The target is RstA, an OmpR-family two-component response regulator from Gammaproteobacteria, or possibly one domain of it.

Target sequence: MQFGGLLLNQSRRHCELDGEVINLSDSEFDLLWLLASAADQVVSREFLTKSLRGIEYDGLDRTVDNKIVTLRKKLCDDSSTPKRIITVRGKGYLFVPDTW

Starting nanobody, numbered sequentially along the chain: EVQLVESGGGLVQPGGSLRLSCAASGSTYRILLMAWYRQAPGKGRELVAGIARGDDTNYADSVKGRFTISRDNAKNTLYLQMNSLRPEDTAVYYCAFYVRRPGRPYLYTYWGQGTLVTVSS

Structure prediction before any mutation:
């Protein structure tokens, strides 16, 4: 799955941005994969949380909101004025497919 | 490995109904989430409805009140009941199963090949 410079490979759990390998945790990759699979569409926090519920990642149960903060940082998205992973207040998160 | 086959698509008039099915075959792992996606011509794929463990559901705003997602665990089959269909519902519909494979603490996604739904006069 590819959006501009962003490349996601589910089988290898591999993420590249502009040819550079981005090291994501399993929970970060799964969250990004879910958002990218619903590109250009708001996905609720509740749905994201329930979709990832029941998977014991690295023994830490972080919120979706905290994972988004980390994703923006690792993917060089501006946390104050994000253009790639957007917060839609009162609704959830949006992966913008054409800003990568 | 899991294989997913969608069925139930077709041509229907506005206001009509269709019921989509997605049958899973092969090895079944722990299924955490099942979903329907659609892709209209010239558009990106969009999430239509999801059903998580415990039968919690999520619907796109554009289909709320008209579409119902459900499952039959005994048959490993996912359904989408589509009522009050509109021309803008015309798309290829895909099912997706999100599973946890043994010994791997993350999601793995299986996709169906798609079934076409056309809503036209």
């Amino acid at each position: 799955m590819q959006f501009g410079g962003l490349l996601l490979n589910q089988s290898r759990r591999h993420c590249e941005l502009d040819g550079e390998v981005i090291n994501l945790s399993d929970s970060e990759f799964d969250l990004l994969w879910l958002l990218a699979s619903a590109a250009d569409q708001v996905v609720s926090r509740e749905f994201l949380t329930k979709s990832l519920r029941g998977i014991e990642y690295d023994g830490l149960d972080r919120t979706v909101d905290n994972k988004i903060v980390t994703l923006r940082k690792k993917l060089c998205d501006d946390s104050s004025t994000p253009k790639r992973i957007i917060t839609v207040r009162g609704k959830g998160y949006l992966f913008v497919p054409d800003t990568w | 490995e899991v294989q997913l086959v969608e069925s139930g698509g077709g041509l229907v008039q506005p206001g009509g109904s269709l019921r989509l099915s997605c049958a899973a075959s092969g090895s079944t792992y722990r299924i955490l989430l099942m979903a329907w996606y659609r892709q209209a011509p010239g558009k990106g794929r969009e999430l239509v409805a999801g059903i998580a463990r415990g039968d919690d559901t999520n619907y796109a705003d554009s289909v709320k009140g008209r579409f119902t997602i459900s499952r039959d665990n005994a048959k490993n089959t996912l359904y989408l009941q589509m009522n009050s269909l509109r021309p803008e519902d015309t798309a290829v519909y895909y099912c997706a199963f999100y599973v946890r494979r043994p010994g791997r603490p993350y999601l793995y996604t299986y996709w169906g090949q798609g079934t076409l739904v056309t809503v036209s006069s």

Every structure and outcome here is a computed prediction, with no laboratory measurement behind it.

The first design makes the swap Y106K in the nanobody's CDR3 and ranks worse than the starting sequence, which remains the current lead. A flexible, positive side chain replaces an aromatic ring, but neither molecule is placed reliably on the target, so contacts cannot explain the difference.

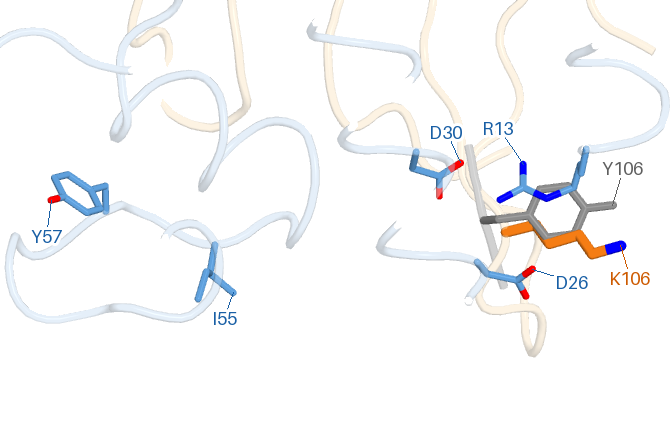
Y106K near target Arg13, Asp26 and Asp30, with the old side chain gray, the new one orange and target residues blue. Throughout, dashed lines are the polar contacts of just the one model drawn; the text follows the consensus of the predictions, so the two can differ.

Y108H and T109D, made together in CDR3, bring a predicted loss. One shrinks a ring and the other adds a negative charge. The binding geometry stays uncertain, and their effects cannot be separated.

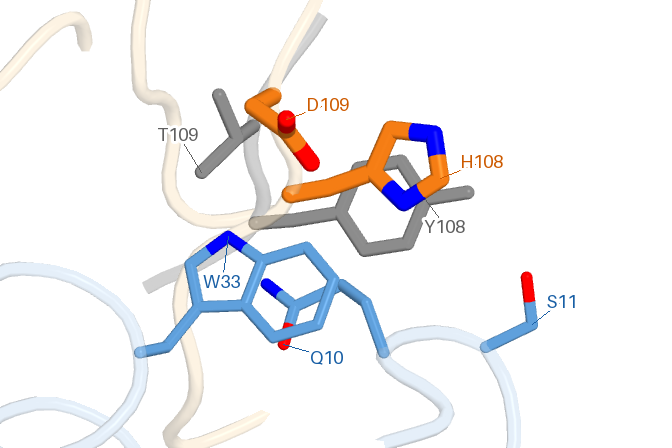
Y108H and T109D with target Gln10, Ser11 and Trp33.

Pairing Y106D with T109Q also ranks worse, again without a trustworthy complex. Both charged replacements for binder Tyr106 have now appeared in losing designs, although here the longer amide at 109 could be responsible.

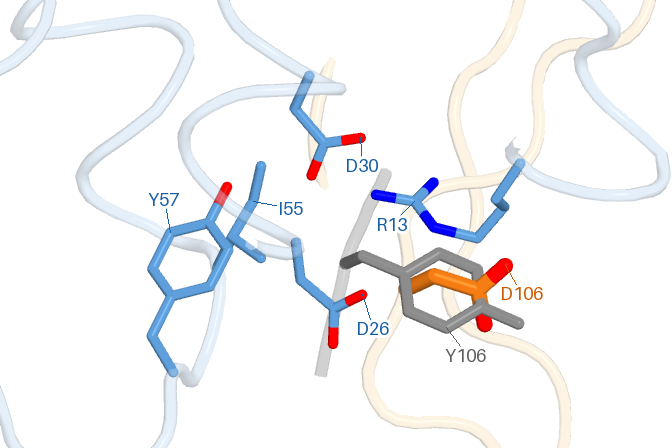
Y106D with target Arg13, Asp26, Asp30, Ile55 and Tyr57.

The CDR3 swap Y98L is a predicted loss. Leucine keeps the position hydrophobic while giving up the ring and hydroxyl, and the nanobody still finds no definite place on RstA.

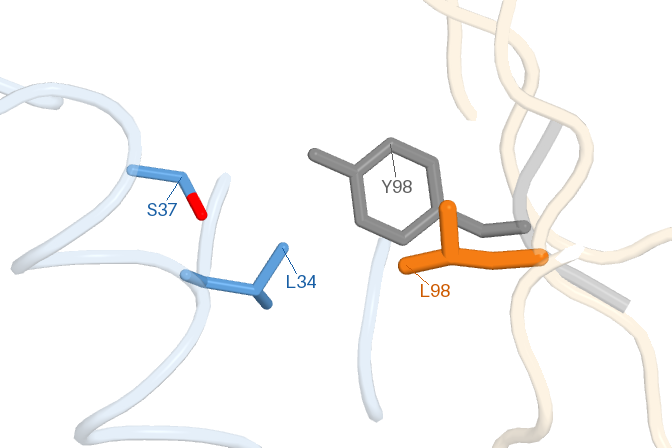
Y98L with target Leu34 and Ser37.

With L33R in CDR1 and T109L in CDR3, the design ranks below the current lead. The first puts a charge in place of a hydrocarbon, and the second removes a hydroxyl. No dependable interface emerges to show which matters.

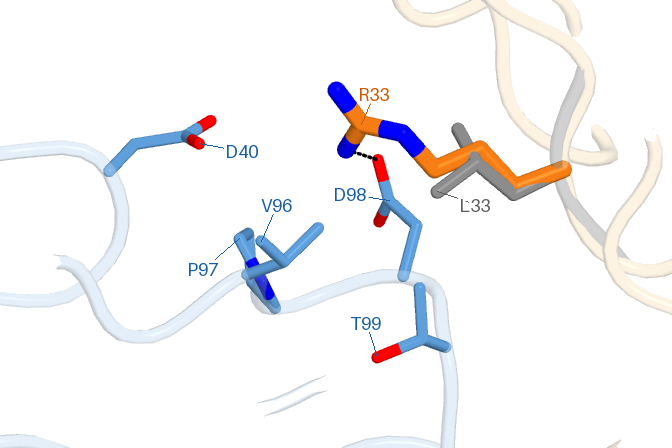
L33R, with the old binder laid onto the new pose, near target Asp40, Val96, Pro97, Asp98 and Thr99.

L107K gives a predicted loss as well. It turns a hydrophobic CDR3 side chain into a charged one, but the docking is too uncertain to supply a reason.

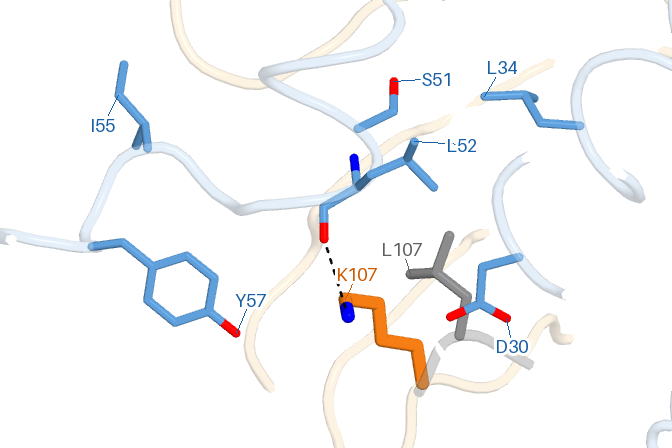
L107K with target Asp30, Leu34, Leu52 and Ile55.

N58Q, in CDR2, ranks better and becomes the current lead. The model now settles on a definite arrangement, in which binder Gln58 hydrogen-bonds to the backbone of target Val42 and Ser44 and rests against Val43 and Phe47. Glutamine carries the same amide as asparagine on a chain one carbon longer. That extra reach probably lets it meet the exposed backbone of this target loop while its methylenes cover nonpolar surface.

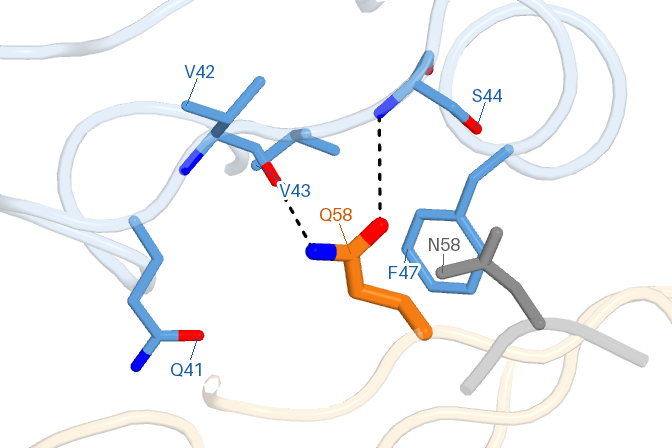
N58Q with target Gln41, Val42, Val43, Ser44 and Phe47.

G50D, also in CDR2, produces a large predicted loss. Binder Gly50 only grazes target Phe47, and with aspartate there the complex is no longer well defined. A carboxylate beside that ring would probably have to shed water with little compensation.

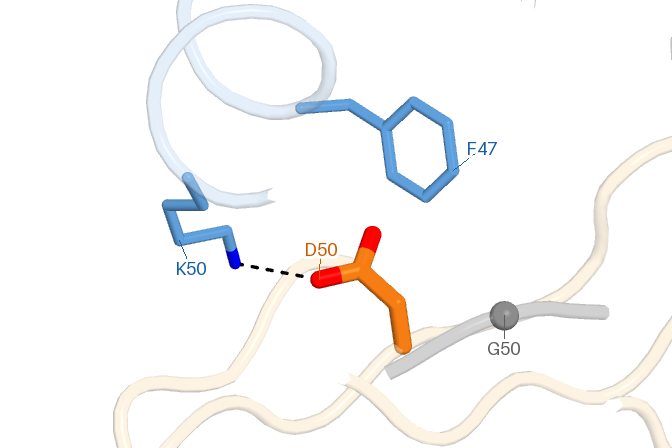
G50D with target Phe47 and Lys50.

The design carrying L33Y in CDR1 ranks far worse. Binder Leu33 lies against target Phe47 and Ser51, whereas the tyrosine version has no reliable placement. The longer, rigid ring may not fit a space that accommodates leucine.

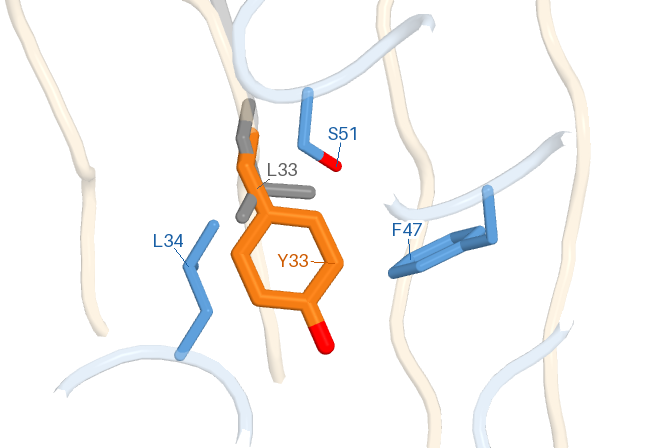
L33Y with target Leu34, Phe47 and Ser51.

Y98T yields a predicted gain and is carried forward. Binder Tyr98 leans on target Leu34, while the smaller threonine makes no lasting contact with RstA. Elsewhere, binder Leu47 meets target Ser37, Gln58 hydrogen-bonds to target Gln41, and Arg100 bonds to the backbone of target Leu52. In exchange, binder Arg100 and Leu107 leave target Ile55, and Leu107 also leaves Leu34. The benefit therefore seems indirect, perhaps a resettling of CDR3. Leucine at 98 loses in the earlier background, so removing the ring may not be sufficient.

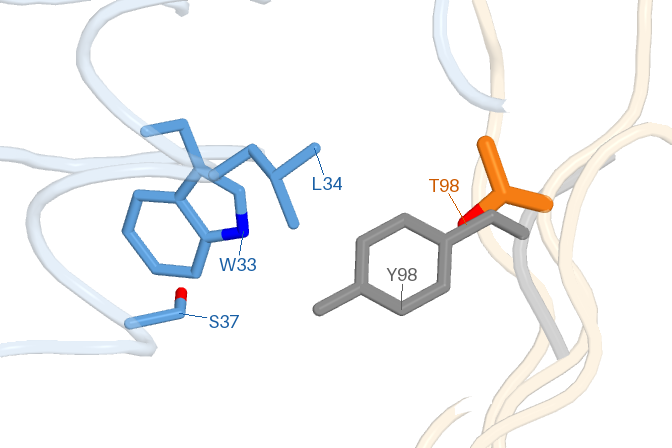
Y98T with target Trp33, Leu34 and Ser37.

Combining A52F and D56N in CDR2 leads to a large predicted loss. In the current lead, binder Ala52 touches target Phe47, and Asp56 lies along target Lys50 and forms a salt bridge with it. The variant cannot be positioned with confidence. Crowding by the new ring and removal of the charge are both possible causes, and this design cannot distinguish them.

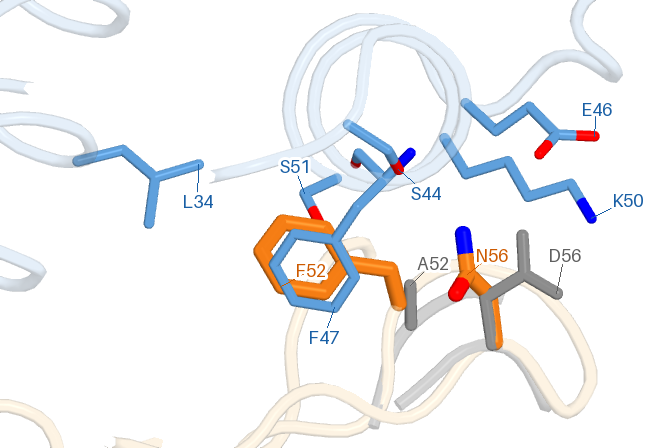
A52F and D56N, with the variant laid onto the earlier pose, near target Glu46, Phe47, Lys50 and Ser51.

L32M in CDR1 and D56V in CDR2 together rank better, and both enter the current lead. Binder Met32 keeps leucine's contact with target Ser51 and exchanges Gly54 for Arg53. Val56 gives up the salt bridge but covers more of the target helix, touching Glu46, Phe47 and Lys50. Valine plausibly suits the surface formed by the ring and the carbon stems of its charged neighbors.

Around them, binder Arg53 reaches target Lys50, and Gln58 picks up a bond to the Ser44 backbone, a contact that comes and goes. Binder Arg30 loses its bond to the target Gly54 backbone, and binder Leu47 parts from Ser37. Neither swap can claim the gain alone, but the salt bridge appears dispensable.

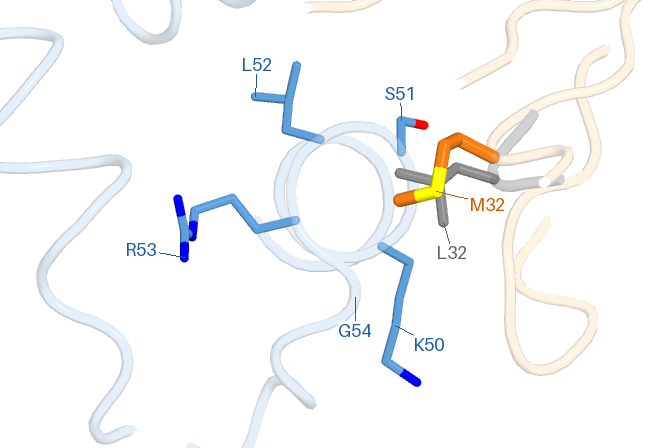
L32M with target Ser51, Leu52, Arg53 and Gly54.

V56K ranks far worse than the current lead. Binder Lys56 touches the same three target residues as valine and even adds a salt bridge to Glu46. Binder Leu47 gains a backbone bond with target Ser37, while Gln58 loses its bond to Ser44. These contacts do not readily explain so large a drop. Repulsion from target Lys50, or the cost of confining a long charged chain beside Phe47, may outweigh the new ion pair.

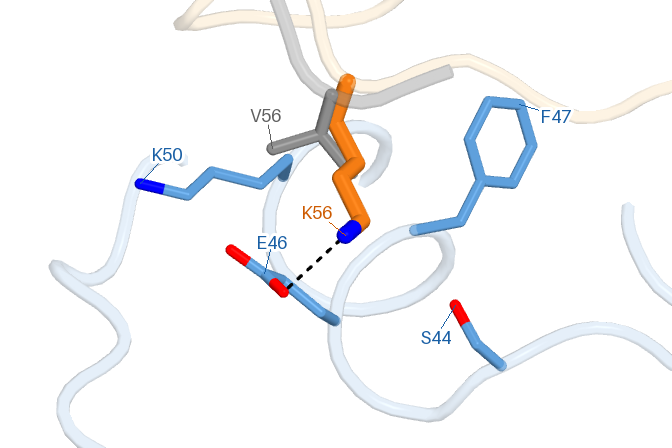
V56K with target Ser44, Glu46, Phe47 and Lys50.

The CDR3 swap R100L is a predicted gain and is kept. By this stage binder Arg100 has no persistent partner on the target, whereas leucine settles against Ile55. Binder Met32 and Leu107 join it there, and Leu107 regains target Leu34. Some packing is lost, between binder Leu33 and target Phe47 and from Met32 and Ala52 onto target Ser51. The likely advantage is a small hydrophobic cluster around Ile55 in place of an unpaired charge.

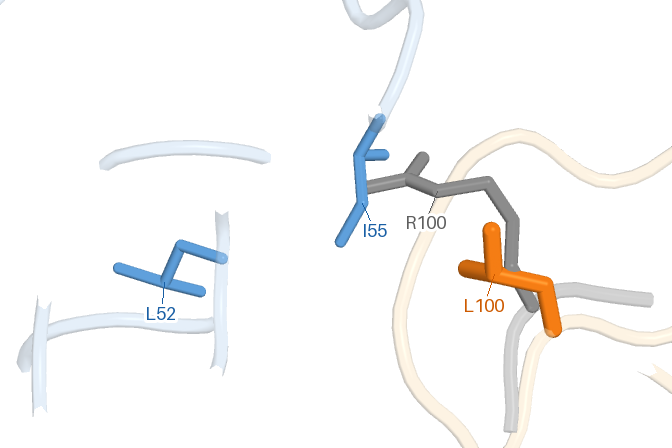
R100L with target Leu52 and Ile55.

G50A in CDR2 with Y106H in CDR3 leaves the ranking essentially unchanged, so the current lead stands. The methyl of binder Ala50 rests on target Phe47, and His106 lies against target Arg13 and Asp26 as tyrosine does. Binder Leu33 gains contact with target Leu34 and Phe47, while Gln58 loses its Ser44 bond. Both swaps seem tolerated, though opposing effects could cancel.

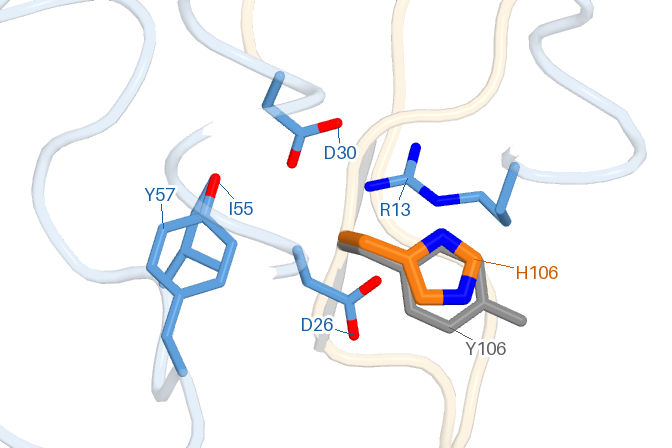
Y106H with target Arg13, Asp26, Asp30, Ile55 and Tyr57.

R30H, in CDR1, comes out as a predicted loss. Binder Arg30 merely brushes target Arg53 and Gly54, and histidine holds no regular contact. The larger changes occur elsewhere. Binder Met32 shifts to target Ser51 and Leu52, Leu33 returns to Phe47, both Met32 and Leu100 leave Ile55, and the Leu107 backbone loses its bond to target Arg13. A peripheral residue may thus help position the loops that form the hydrophobic cluster.

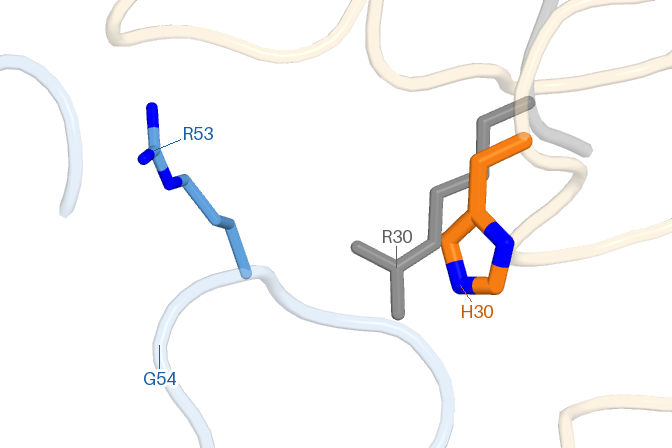
R30H with target Arg53 and Gly54.

The design with L107H in CDR3 ranks worse. Histidine preserves the bonds from the binder backbone to target Arg13 and Asp30, still touches Asp30, and adds contact with Leu52 and a hydrogen bond to the target Arg53 backbone. However, it gives up leucine's packing against Leu34 and Ile55. Binder Met32 and Leu100 also leave Ile55, with Met32 and Leu33 shifting as they do in R30H. Together with the earlier lysine result, this suggests that position 107 is best kept nonpolar.

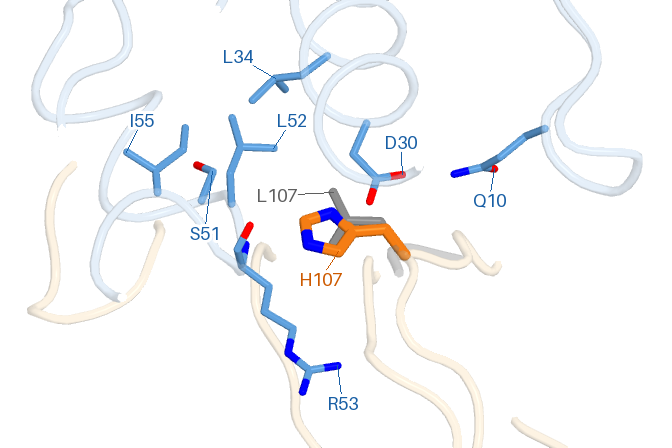
L107H with target Asp30, Leu34, Leu52, Arg53 and Ile55.

The best design overall carries L32M, D56V, N58Q, Y98T and R100L. It ranks far better than the starting nanobody, and its interface is predicted with confidence.

Final sequence: EVQLVESGGGLVQPGGSLRLSCAASGSTYRIMLMAWYRQAPGKGRELVAGIARGDVTQYADSVKGRFTISRDNAKNTLYLQMNSLRPEDTAVYYCAFTVLRPGRPYLYTYWGQGTLVTVSS

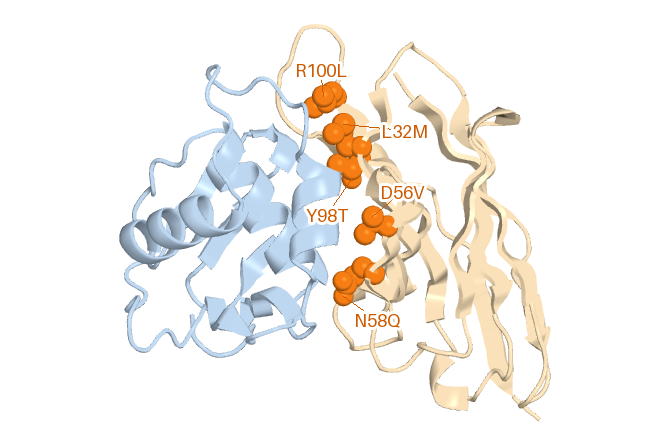
The whole final complex, with the target pale blue, the binder pale orange and side chains that differ from the start as orange spheres.

The predictions favor a binder that covers two nonpolar patches on RstA and hydrogen-bonds along their edges. Around target Phe47 and Lys50, they favor compact, uncharged side chains: alanine at binder position 52, valine at 56, and glycine or perhaps alanine at 50, with leucine at 33 beside target Ser51. Glutamine at 58 supplies the reach to bond with the target backbone at Val42 and Ser44. Around target Ile55, they favor hydrophobic side chains, with Met32, Leu100 and Leu107 converging and Leu107 extending to target Leu34. Threonine at 98 and arginine at 30 seem to help indirectly.

Several retained binder residues complete the modelled interface. A ring at 106 lies against target Arg13 and Asp26, the backbone at 107 bonds to Arg13 and Asp30, and Thr109 bonds to Gln10. Binder Arg53 bonds to the backbone of target Arg53, while framework Tyr37 and Leu47 meet target Ser37, Ala38 and Gln41, though these three binder positions are never varied.

The predictions disfavor aspartate at binder position 50, lysine at 56, a bulky ring at 33, polar replacements at 107, and changes that draw the binder away from target Ile55. On this surface, an added salt bridge or hydrogen bond is not expected to improve binding if it comes at the expense of well-fitted nonpolar packing.